# A minibinder against a deazaflavin-dependent oxidoreductase

The starting design is a helical minibinder of 88 residues. It rests three helices and a C-terminal tail against its target, a deazaflavin-dependent oxidoreductase of the nitroreductase family from Actinomycetota.

Target sequence: MSDWNEKIIEEFRANGGRVGGMFEGAPMILIHHVGAKSGVERVTPLVHFPEDDDHTVIVASAGGAPNHPAWYHNLKANPKIDVEVGTEQYTVVAEELPRAERDEIWKRVVAEKPGFADYERKTDRLIPLLRLTRVS

Starting design: SLLYQVLAKLLKFIKEKKRRGEEITPEALQRFFKENISDEQIEAVASVTEARLREEIRDYARREGAPELEEAMRDAIFFIMGYLFGGF

The binder's third helix leans on target W4, while its fourth and fifth helices form salt bridges with target D118 and R121. The tail, residues 85 to 88, runs from the target's N-terminal helix past a strand to target M22, F23 and Y119.

All structures and effects on binding described here are computed, not measured in a laboratory. Each variant is made from, and compared with, the best design so far, called the working design.

## The C-terminal tail

Once G86D/F88L is in the sequence, affinity is predicted to be higher. D86 keeps the backbone hydrogen bond to target N5, adds one through its side chain, and packs against target N5 and T44. L88 retains the phenylalanine's hydrophobic partners but gives up backbone bonds to target A62 and G63. Either substitution may be responsible, and both enter the working design.

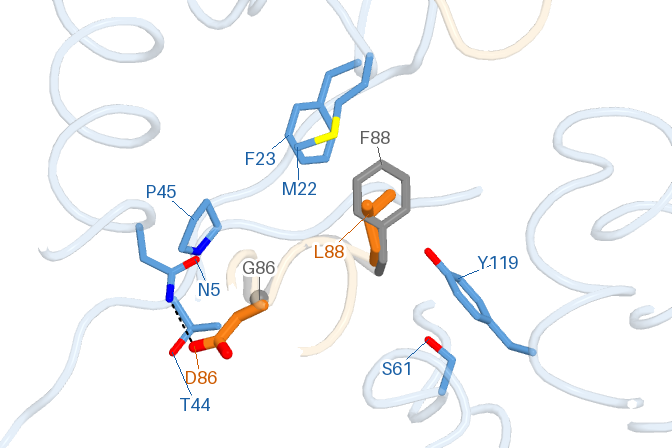
G86D/F88L, with old side chains in gray, new ones in orange, and target residues including N5, F23 and T44 in blue. Throughout, dashed lines are the polar contacts of just the one model drawn; the discussion ignores those that don't recur across predictions.

D86P/L88F makes the modelled binder far less sticky toward the target. Proline, which has neither an amide hydrogen nor a polar side chain, loses both bonds to target N5, a likely cost. The restored F88 also lacks the leucine's backbone bond to target S61.

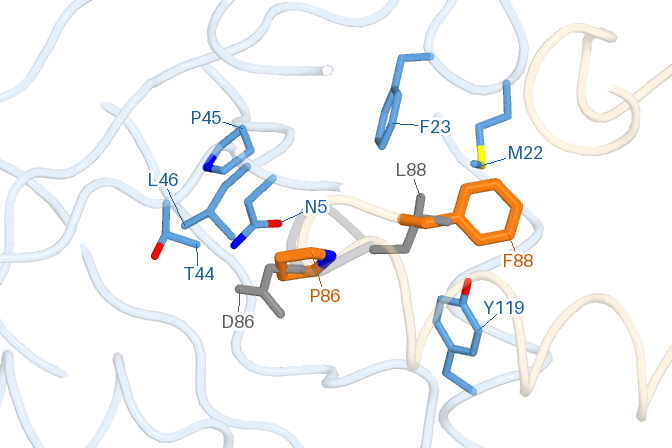
D86P/L88F beside target N5, M22, F23 and Y119.

For the F85W/L88S variant, computed affinity declines sharply. The bulkier W85 leaves target I8 and M22 for the strand at target P45 to V47, and the whole binder shifts. S88 holds no lasting contact where leucine met target M22, F23 and Y119. Two hydrophobic anchors seem to be disturbed at once.

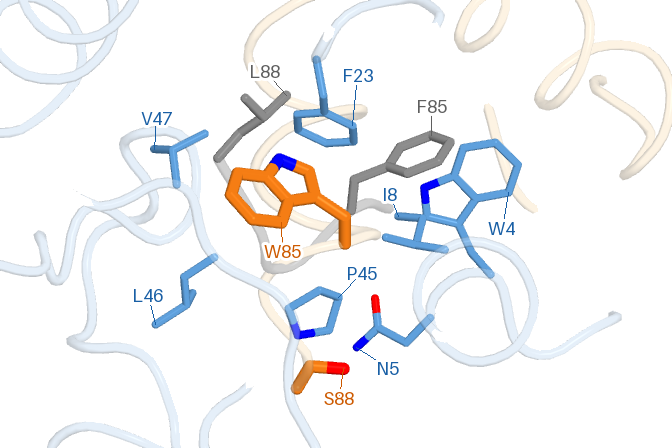
F85W/L88S with target W4, I8, F23 and P45 to V47.

## The third helix and the tail

Against the target, A46R/G87A is predicted to perform better than the working design. Binder A46 offers only a backbone bond to target M22. Arginine keeps it, lies along target I8, forms a salt bridge with target E11 and bonds to the backbone of target G20. The new methyl group of A87 meets target F23 and L46. Both additions plausibly help, and both are carried forward.

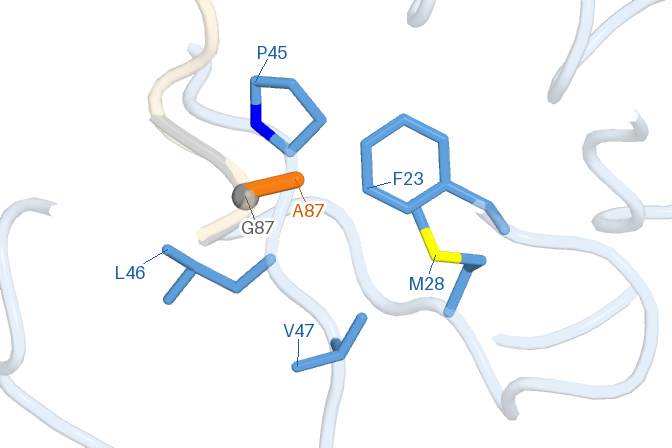
G87A among target F23, M28, P45, L46 and V47.

With E43P/F85L in place, expected affinity is lower. P43 still touches target W4, and L85 still touches target W4, I8 and F23, so the contacts do not explain the result. Proline may strain the third helix, or leucine may fill the space less well than a ring.

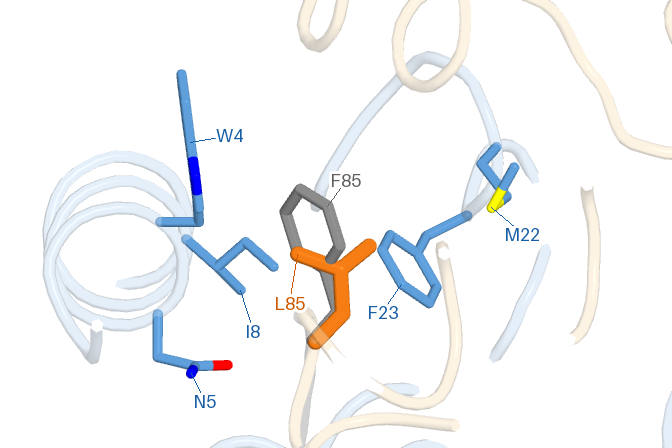
F85L next to target W4, I8 and F23.

R46Y/D75E renders the binder less sticky in the prediction. Y46 packs against target I8 and F23, but trades the salt bridge with target E11 for a hydrogen bond and loses target G20. E75 keeps the bridge to target R121 while leaving target K122. The lost charge pair is one plausible cause.

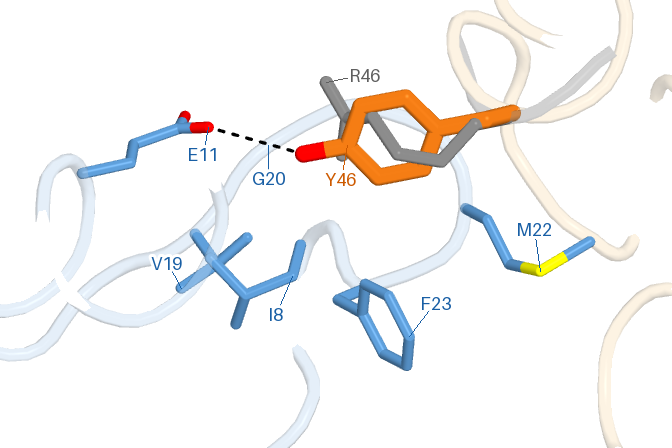
R46Y near target I8, E11, G20 and F23.

For R46A/A87P, predicted affinity declines. A46 gives up all of the arginine's side-chain contacts. P87 reaches more hydrophobic surface than alanine, including target I8 and M28, but cannot donate the backbone hydrogen bond to target P45. The extra packing apparently fails to cover these losses.

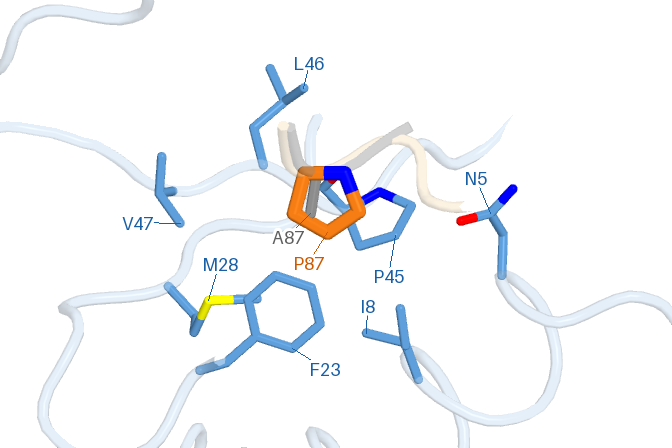
A87P with target I8, F23, M28 and P45.

The R46V/A87I variant is expected to perform worse than the working design. V46 touches target M22 but abandons target I8, E11 and G20. I87 packs more widely than alanine while losing the backbone bond to target V47. Again, added hydrophobic contact seems a poor exchange for polar bonds.

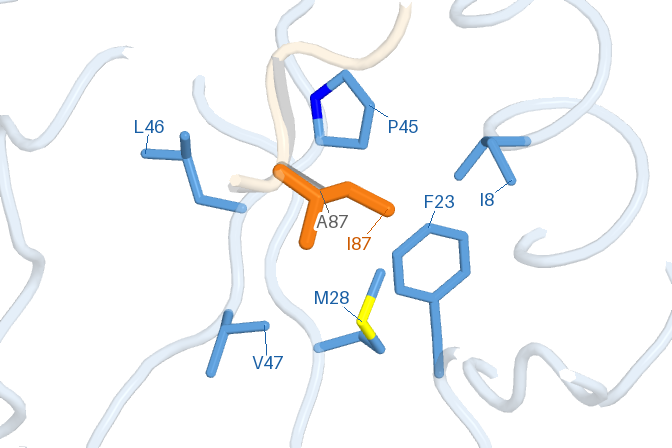
A87I against target F23, M28 and P45 to V47.

Once V48L/F85V is introduced, computed affinity is much lower. L48 preserves the backbone bond to target M22. The short V85 keeps only target I8, losing target W4 and F23, which points to lost aromatic packing as the likelier cause.

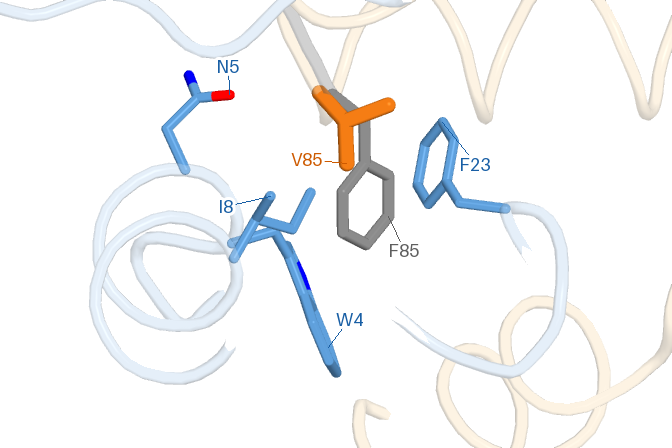
F85V facing target W4, N5, I8 and F23.

## The fourth and fifth helices and the wider interface

R74K/F79V leaves the modelled binder about as sticky as before, and is not adopted. R74 sits near the like charge of target R121, whereas K74 has no persistent partner. F79 only grazes target G63 and K122, and V79 rests on the latter. Neither original side chain appears to contribute much here.

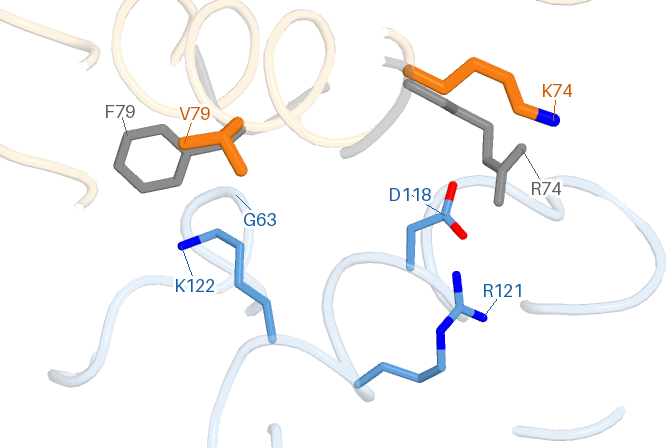
R74K/F79V alongside target G63, D118, R121 and K122.

For the L53F/D86H variant, predicted affinity falls. F53 makes fuller contact with target M22 than leucine does. H86 still packs against target N5 and T44 but lacks the aspartate's side-chain bond to N5, which may outweigh the gains elsewhere.

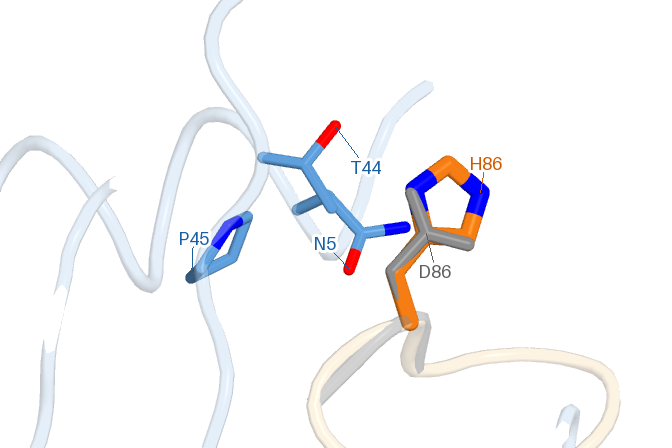
D86H beside target N5, T44 and P45.

R46A/F85I is computed to perform far worse than the working design. A46 again loses target I8, E11 and G20, I85 loses target W4, and the tail's backbone bond to target V47 disappears. The drop exceeds that of R46A/A87P, suggesting that the change at position 85 adds a cost of its own.

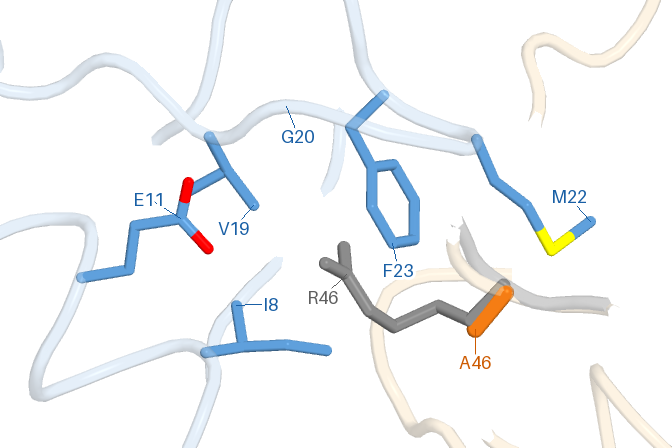
R46A near target I8, E11, G20 and M22.

With F78D/F79K in the sequence, affinity is expected to be lower. D78 gains a salt bridge with target K122, but approaches the like charge of target D118 and loses the phenylalanine's backbone bond to target Y119. K79 lies against target K122, which F79 only brushes. Charged side chains may suit this patch poorly.

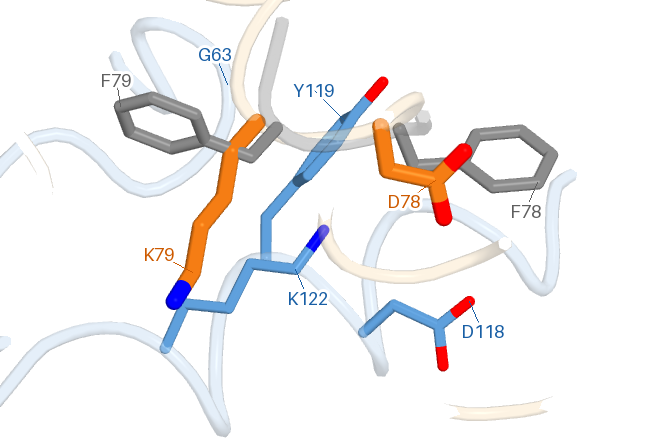
F78D/F79K with target D118, Y119 and K122.

F78Y/L88M renders the binder stickier in the prediction. Y78 keeps the backbone bond to target Y119 and adds packing against target G115 and Y119. The flexible M88 touches target M22 as well as F23 and Y119, though the backbone bond to target S61 goes. Binder F85 loses target F23 and binder A87 its bond to target V47, while binder R74 gains a bridge to target D118. Better packing at either substituted site may explain the net gain, and both substitutions join the working design.

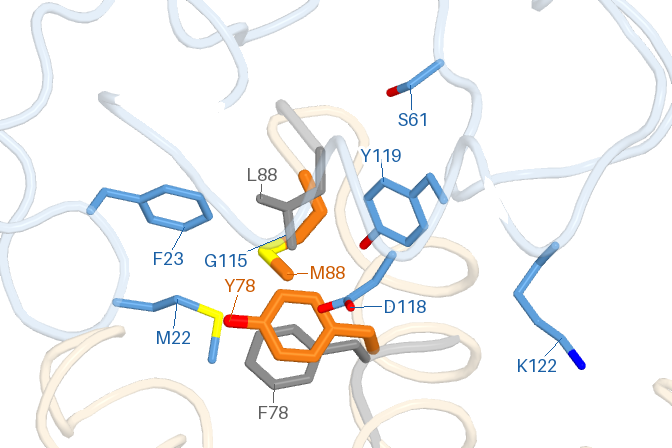
F78Y/L88M among target M22, F23, G115 and Y119.

For Y78F/D86Q, modelled affinity declines. Without the hydroxyl, F78 only skims target Y119 and K122, and binder E71 loses its bridge to target R121. Q86 directs its side-chain bond to target T44 instead of N5. Either change could account for the loss.

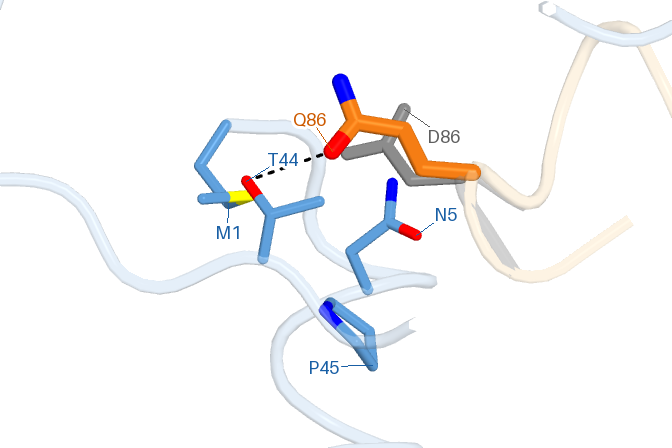
D86Q next to target M1, N5, T44 and P45.

Against the target, M81I/M88W is predicted to do worse than the working design. I81 meets target M22 as methionine does. W88 keeps the partners of M88, adds target K113, G115 and F116, and regains the bond to target S61. These richer contacts leave the decline unexplained.

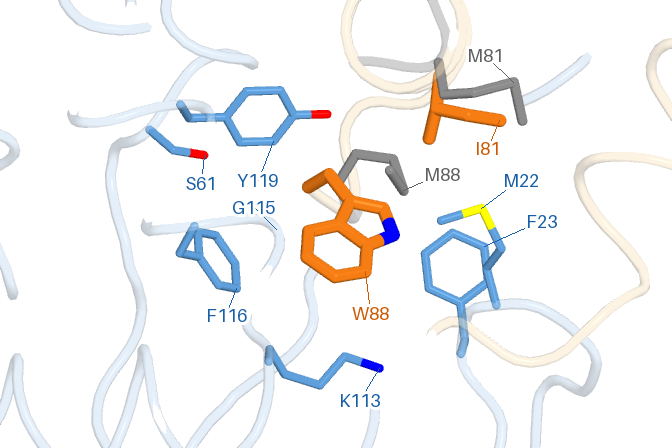
M81I/M88W with target M22, F23, K113, F116 and Y119.

## The whole interface

The best design carries A46R/F78Y/G86D/G87A/F88M relative to the start. It is predicted to bind far better than the starting design, and its interface is modelled with confidence.

Final design: SLLYQVLAKLLKFIKEKKRRGEEITPEALQRFFKENISDEQIEAVRSVTEARLREEIRDYARREGAPELEEAMRDAIYFIMGYLFDAM

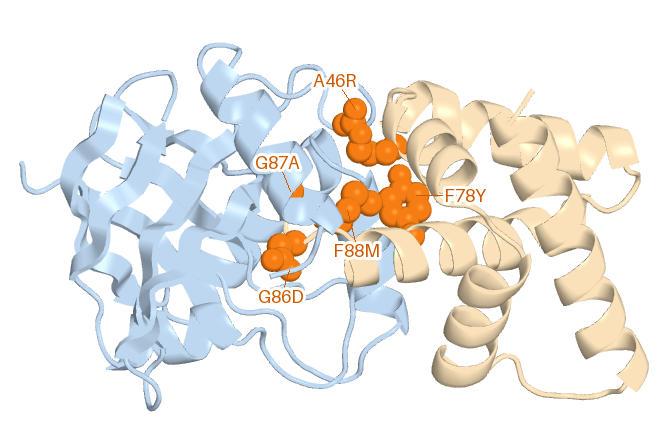
The final complex, with the target in pale blue, the binder in pale orange, and side chains that differ from the start as orange spheres.

Because every variant pairs two substitutions, preferences at single positions are inferences. In the binder's tail, the predictions favor phenylalanine at 85 against target W4 and I8, aspartate at 86 bonded to target N5, a small alanine at 87 beside the target strand, and a flexible hydrophobic residue such as methionine at 88 against target M22, F23 and Y119. On the helices, they favor arginine at 46 to pair with target E11, and tyrosine at 78 against target G115 and Y119. Binder positions 74 and 79 appear more tolerant.

The predictions disfavor variants that replace binder R46, F85 or D86, put proline at 43, 86 or 87, charge 78 and 79 together, or place serine or tryptophan at 88. They favor preserving specific polar bonds and well-fitted packing over adding bulk that merely touches more of the target.